User: The target is a phage-related protein from [Eubacterium] siraeum.

Target sequence: MAKNLIWVKGVLLPPPDIDGYNATRCKTWEPNTGRNAAGTTVGSILCWKYKIELKWSFLTEAQVKSLRNLFENKPDYFAVKFDYDGEYKEITAYSTDLTATGKLYAGSGYYYKSVSINLIER

Starting nanobody, numbered sequentially along the chain: QVQLVESGGGLVQPGGSLRLSCAASGFTVSDYIMYWVRQAPGKGPEWLSHMLPRSNIKKYTDSVKGRFTISRDNAKNTLYLQMNSLKPDDTAVYYCVALSPDNAFEQYWGQGTQVTVSS

Folding the sequences together gives this model.
């Protein structure tokens, strides 16, 4: 099976740009994490959460509409299967706004030069 | 019955050239967004280049820009990747991918062709 594929709500997303797939495991700290009067860090990591940044180039208007329908309709939290360092992970996530910029006309219709969205583990 | 069949892979020395072909059937190649994607051993798939439908608009990743050229021949319903100045890091299985311009989730993959660049 090819790696760095991503499924959202059970559907395989289009291949993102090479620099348009970035999966990060982020620390979430306890609310009281900080430095005490001696300058020592206190507190602990509550958990680790995944963040997935996705970017595509040159998607059609219709393709962007299908992505909007996937991300901008209920449910707000959804299943994501993705590759992290060669190992597939499954999480429940929500998305940021889908950003589509640089609209242009090319032969067969309108295209967006740049499309991006972030997925954040619940 | 959509099919994509890649060919033209093989063993080549560093600095050499190869031309990959992707013969399409069951659809018209100029109506789809066509991609070349590669997967090196131990790595994930890497989008390399794509070509927009019914146009000469093309995009390349930085690692292949200037060395690789995507093109299509509508009469033969075939997509090409001309690969020049090959490096050992280009060793991978190369896939042809067709993505529907009407639906972001309708995509077709070929079986891939192996390219090996070594002394």
């Amino acid at each position: 099976m090819a790696k760095n594929l991503i499924w959202v709500k059970g559907v395989l997303l289009p291949p993102p740009d090479i620099d348009g797939y970035n999966a990060t495991r982020c620390k979430t700290w306890e609310p009281n994490t900080g430095r005490n009067a001696a300058g020592t860090t206190v507190g602990s990591i509550l958990c680790w959460k995944y963040k997935i940044e996705l970017k595509w180039s040159f998607l059609t208007e219709a393709q962007v509409k299908s992505l909007r329908n996937l991300f901008e309709n209920k449910p707000d939290y959804f299943a994501v299967k993705f590759d992290y360092d060669g190992e597939y992970k499954e999480i429940t996530a929500y998305s940021t706004d889908l950003t589509a910029t640089g609209k242009l006309y090319a032969g067969s219709g309108y295209y967006y030069k740049s499309v991006s969205i972030n997925l954040i583990e619940r | 019955q959509v099919q994509l069949v890649e060919s033209g892979g093989g063993l080549v020395q560093p600095g050499g050239s190869l031309r990959l072909s992707c013969a399409a059937s069951g659809f018209t190649v100029s109506d789809y967004i066509m991609y070349w994607v590669r997967q090196a051993p131990g790595k994930g798939p890497e989008w390399l280049s794509h070509m927009l439908p019914r146009s000469n608009i093309k995009k390349y990743t930085d690692s292949v820009k200037g060395r690789f050229t995507i093109s299509r021949d509508n009469a033969k319903n075939t997509l090409y990747l001309q690969m020049n100045s090959l490096k050992p890091d280009d060793t991978a299985v190369y896939y042809c991918v067709a993505l529907s311009p009407d639906n972001a989730f309708e995509q077709y993959w070929g079986q891939g062709t192996q390219v090996t660049v070594s002394s």

Reply: Every structure and every effect on binding discussed here is a computed prediction, not a measurement.

User: What does the swap P101Y in the nanobody's CDR3 do?

Reply: It brings a large predicted loss. In the starting design, P101 makes a backbone hydrogen bond to the target's T60, but with tyrosine the nanobody cannot be placed reliably, so there are no new contacts to interpret. The loop may need proline's rigidity, or lack room for a large ring.

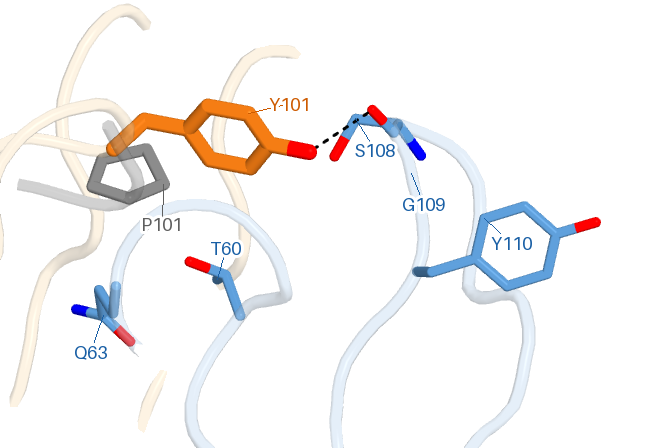
P101Y is shown near the target's T60, Q63 and Y110, with the old side chain gray, the new one orange and target residues blue. Dashes in these pictures mark polar contacts in a single prediction; the text goes by what most predictions agree on, which may be fewer bonds.

User: How about Y35R in CDR1?

Reply: The modelled interface is essentially unchanged. Y35 has no consistent contact with the target, and arginine only grazes the target's P15 and S57, apparently too lightly to matter.

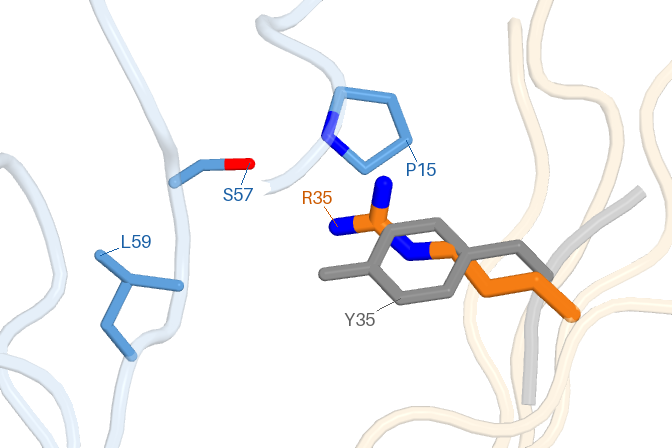
Y35R is shown with the target's P15, S57 and L59.

User: And N103S in CDR3?

Reply: The prediction stays level. Both side chains just brush the target's helical residues Q63 and S66, which suggests a peripheral position. The nanobody's F105 loses contact with the target's L13, at no evident cost. The starting sequence remains the best design so far.

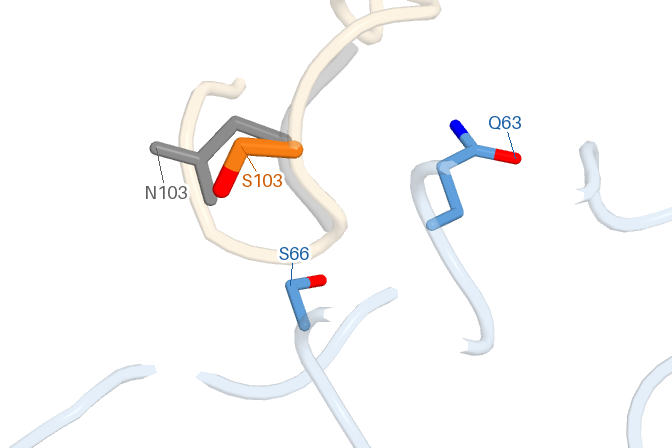
N103S is shown beside the target's Q63 and S66.

User: What happens with L52Y in CDR2?

Reply: The modelled interface improves, and this variant becomes the best design so far. Leucine lies against the target's F58 and Y111. Tyrosine lies against S57 and F58 and forms a hydrogen bond to D17, so either its ring or its hydroxyl could be helping.

Contacts shift elsewhere too. The nanobody's Y35, H50 and F105 pick up the target's P15, I18 and P14 respectively, while its P45, E46 and H50 let go of K3, I18 and F58.

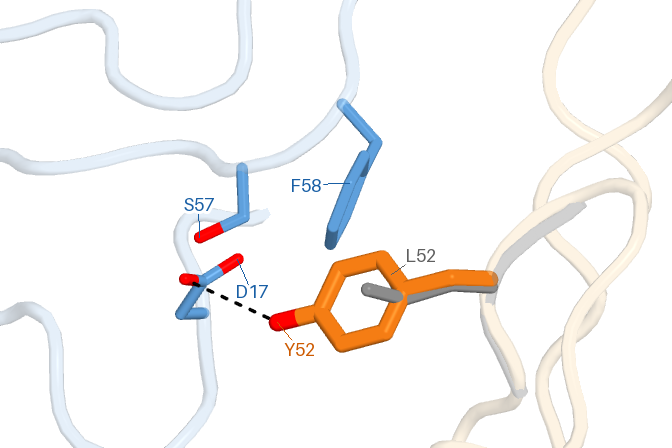
L52Y is shown with the target's D17, S57 and F58, the old binder superimposed on the new pose.

User: With Y52 in place, what does R54P do in the same loop?

Reply: It gives a predicted gain and is carried forward with Y52 as the best design so far. Arginine only skims the target's A106, S108 and Y111, whereas proline nestles against F58, A106 and Y111. A compact, nonpolar ring plausibly suits this largely hydrophobic patch better than a long, charged chain.

The nanobody's K59 also gains a salt bridge with the target's D17 and a hydrogen bond to S57, and framework residue T61 meets the target's I18.

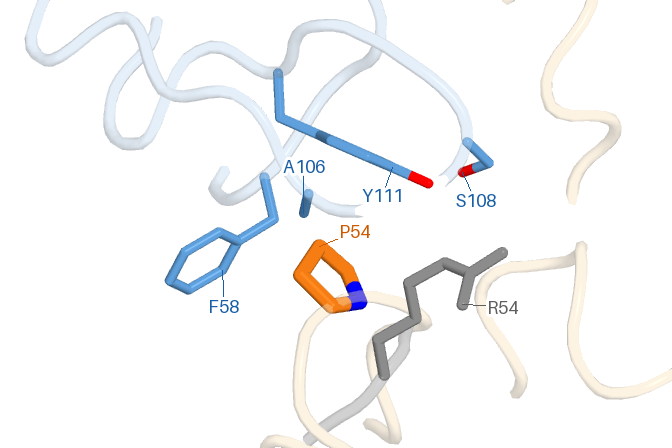
R54P is shown among the target's F58, A106, S108 and Y111.

User: What about D102V in CDR3?

Reply: There is no appreciable predicted change, and the swap is not kept. Aspartate and valine each make only glancing contact with the target's A62, so neither charge nor hydrophobicity seems to count for much here.

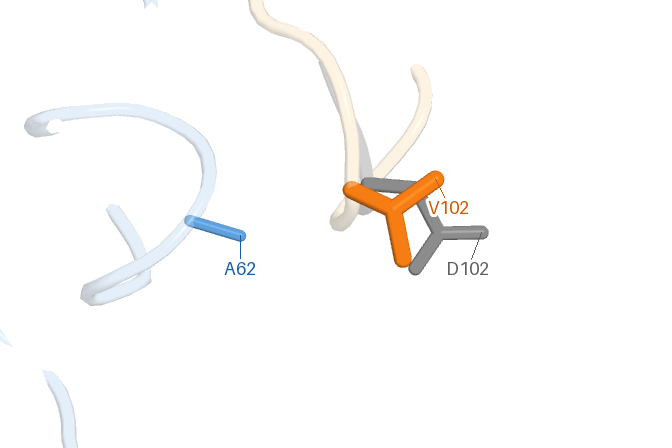
D102V is shown next to the target's A62.

User: How does P101S compare with the best design so far?

Reply: The modelled interface deteriorates. Serine keeps the backbone hydrogen bond to the target's T60, but the nanobody's A104 loses L67 and its T61 loses I18. Its K59 gives up the bond to S57 while gaining contact with I18 and a salt bridge with D19.

Since both a small and a large replacement fare worse, bulk alone is an unlikely explanation. Proline probably helps hold CDR3 in shape.

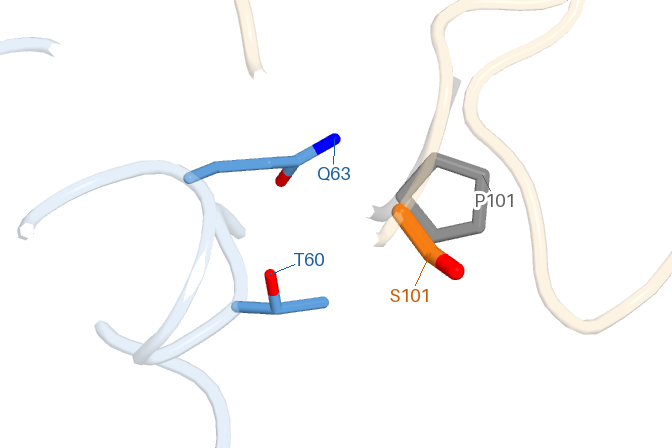
P101S is shown with the target's T60 and Q63.

User: What does F105Y do, further along CDR3?

Reply: The predicted loss is large. Phenylalanine sits among the target's V11, L13, P14, S66, L67 and L70, a mostly hydrophobic pocket between a loop and a helix. Tyrosine keeps V11, S66 and L70 and forms a hydrogen bond to the S66 backbone, but loses L13, P14 and L67. The hydroxyl likely stops the ring from seating fully, and the new bond does not appear to compensate.

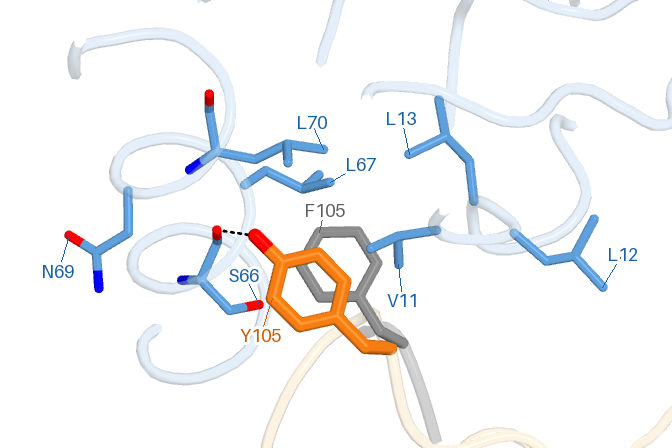
F105Y is shown with target residues including V11, L13, S66, L67 and L70.

User: And Y52L, restoring leucine now that P54 is present?

Reply: That produces a predicted loss. Leucine lacks the hydrogen bond to the target's D17 and hardly reaches S57 and F58, and the nanobody's T61 loses I18. Tyrosine is thus favored over leucine with either arginine or proline at position 54.

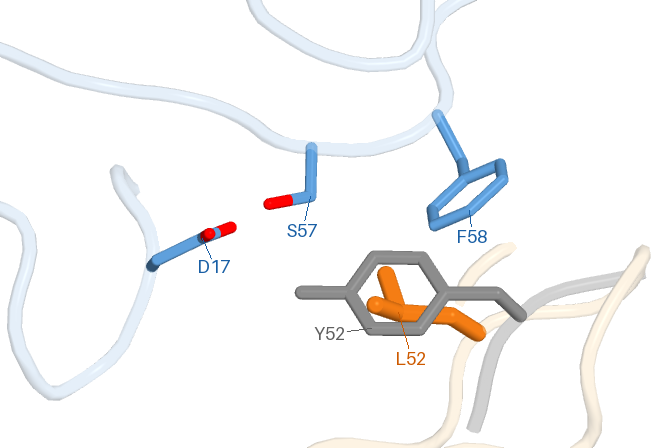
Y52L is shown with the target's D17, S57 and F58.

User: How does S100T in CDR3 fare?

Reply: The modelled interface deteriorates. Both residues make the same backbone hydrogen bond to the target's Q63, so the contacts do not explain the result. Threonine's branched side chain might disturb the loop's shape, but that is conjecture.

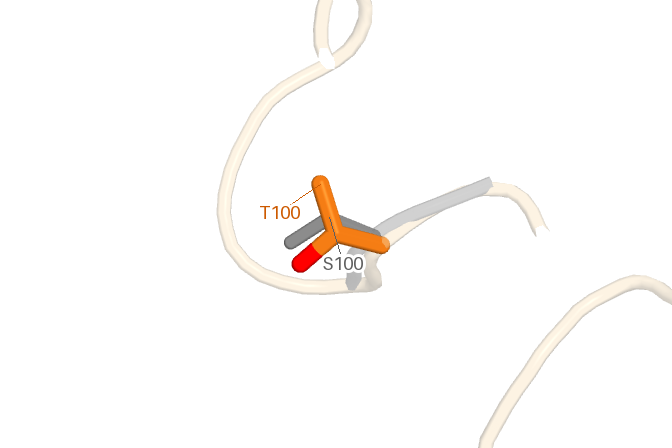
S100T is shown, with no target residue close enough to be drawn.

User: What about I57V in CDR2?

Reply: The prediction holds steady, and I57 stays. Valine rests against the target's F58 just as isoleucine does, so the extra carbon seems dispensable.

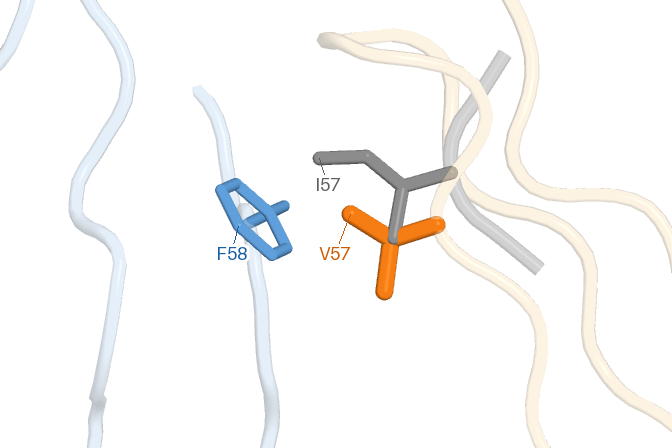
I57V is shown against the target's F58.

User: What comes of P54A?

Reply: A predicted loss follows. Of proline's contacts with the target's F58, A106 and Y111, alanine retains only a faint one with A106, and the nanobody's T61 loses I18. This suggests that proline's advantage goes beyond removing arginine: its ring covers the patch and may also steady CDR2.

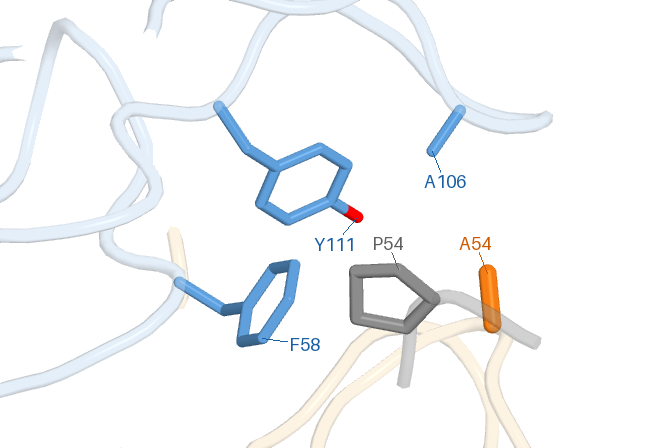
P54A is shown with the target's F58, A106 and Y111.

User: And L99P in CDR3?

Reply: The modelled interface deteriorates sharply. Leucine leans on the target's P14, while proline leaves it and only brushes Q63. In CDR2, P53 gains the target's F58 as I57 loses it, and K59 trades its bonds to D17 and S57 for a salt bridge with D19. Besides removing a hydrophobic contact, proline may distort the base of CDR3 and shift the whole fit.

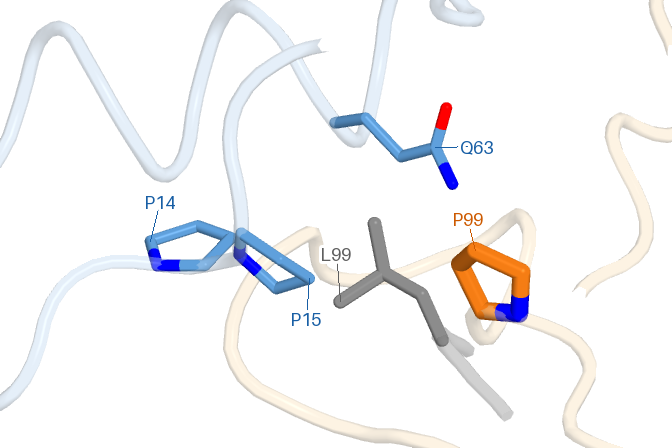
L99P is shown near the target's P14, P15 and Q63.

User: What does Y52F do?

Reply: The predicted result is about the same, so Y52 stays. Phenylalanine keeps the contacts with the target's S57 and F58 but cannot form the hydrogen bond to D17. Given that leucine fares worse, the aromatic ring appears to supply the benefit, with the hydroxyl adding little.

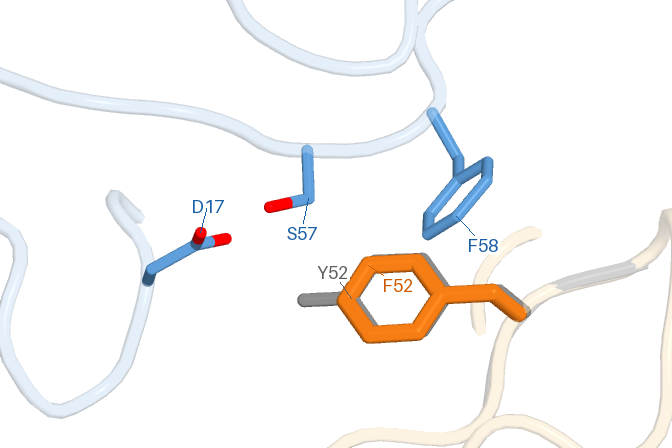
Y52F is shown with the target's D17, S57 and F58.

User: How about Q107W in CDR3?

Reply: It leads to a predicted loss. In the best design so far, glutamine lightly touches the target's loop from L12 to P15, and tryptophan makes fuller contact with L12 and P15. Meanwhile, the nanobody's K59 loses its hydrogen bond to S57 and gains a salt bridge with D19. The bulky ring may nudge the nanobody out of position, though the contacts leave the cause uncertain.

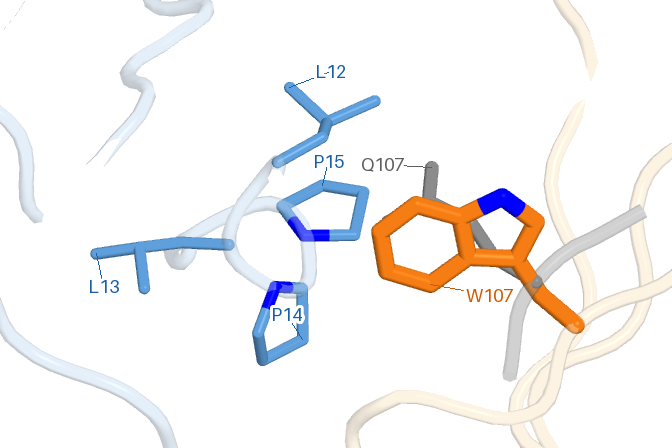
Q107W is shown along the target's L12, L13, P14 and P15.

User: Which design is best overall?

Reply: The one carrying L52Y and R54P, which shows a large predicted gain over the start and a confidently modelled interface.

Final sequence: QVQLVESGGGLVQPGGSLRLSCAASGFTVSDYIMYWVRQAPGKGPEWLSHMYPPSNIKKYTDSVKGRFTISRDNAKNTLYLQMNSLKPDDTAVYYCVALSPDNAFEQYWGQGTQVTVSS

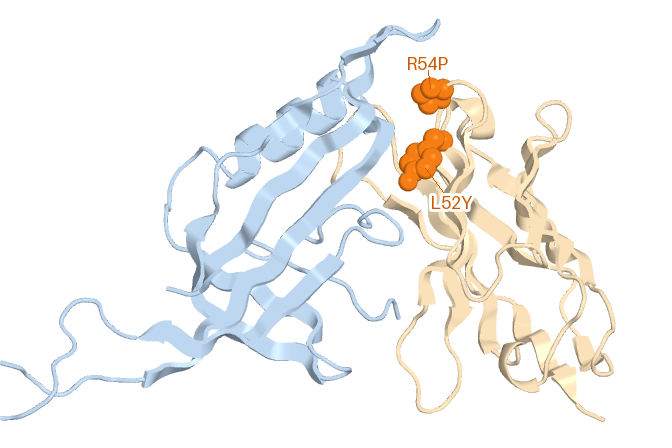
The final complex is shown with the target pale blue, the nanobody pale orange and the side chains that differ from the start as orange spheres.

User: So what does this target want from a binder?

Reply: In CDR2, the predictions favor an aromatic ring at position 52, tyrosine or phenylalanine, against the target's S57 and F58. They also favor proline at 54, against F58, A106 and Y111. Isoleucine or valine serves at 57. K59 bonds to the target's D17 and S57, although no swap tests it directly.

In CDR3, they favor phenylalanine at 105 for the hydrophobic pocket and leucine at 99 against the target's P14. S100 and P101 are preferred where the nanobody's backbone bonds to the target's Q63 and T60. Positions 102 and 103, like 35 in CDR1, tolerate the swaps tried without gaining from them.

The predictions argue most strongly against a hydroxyl on the ring at 105, proline at 99 and tyrosine at 101. They also disfavor serine at 101, threonine at 100, tryptophan at 107, leucine at 52, and arginine or alanine at 54. Overall, they favor well-fitted rings and preserved loop shape over simply adding bulk or a hydrogen bond.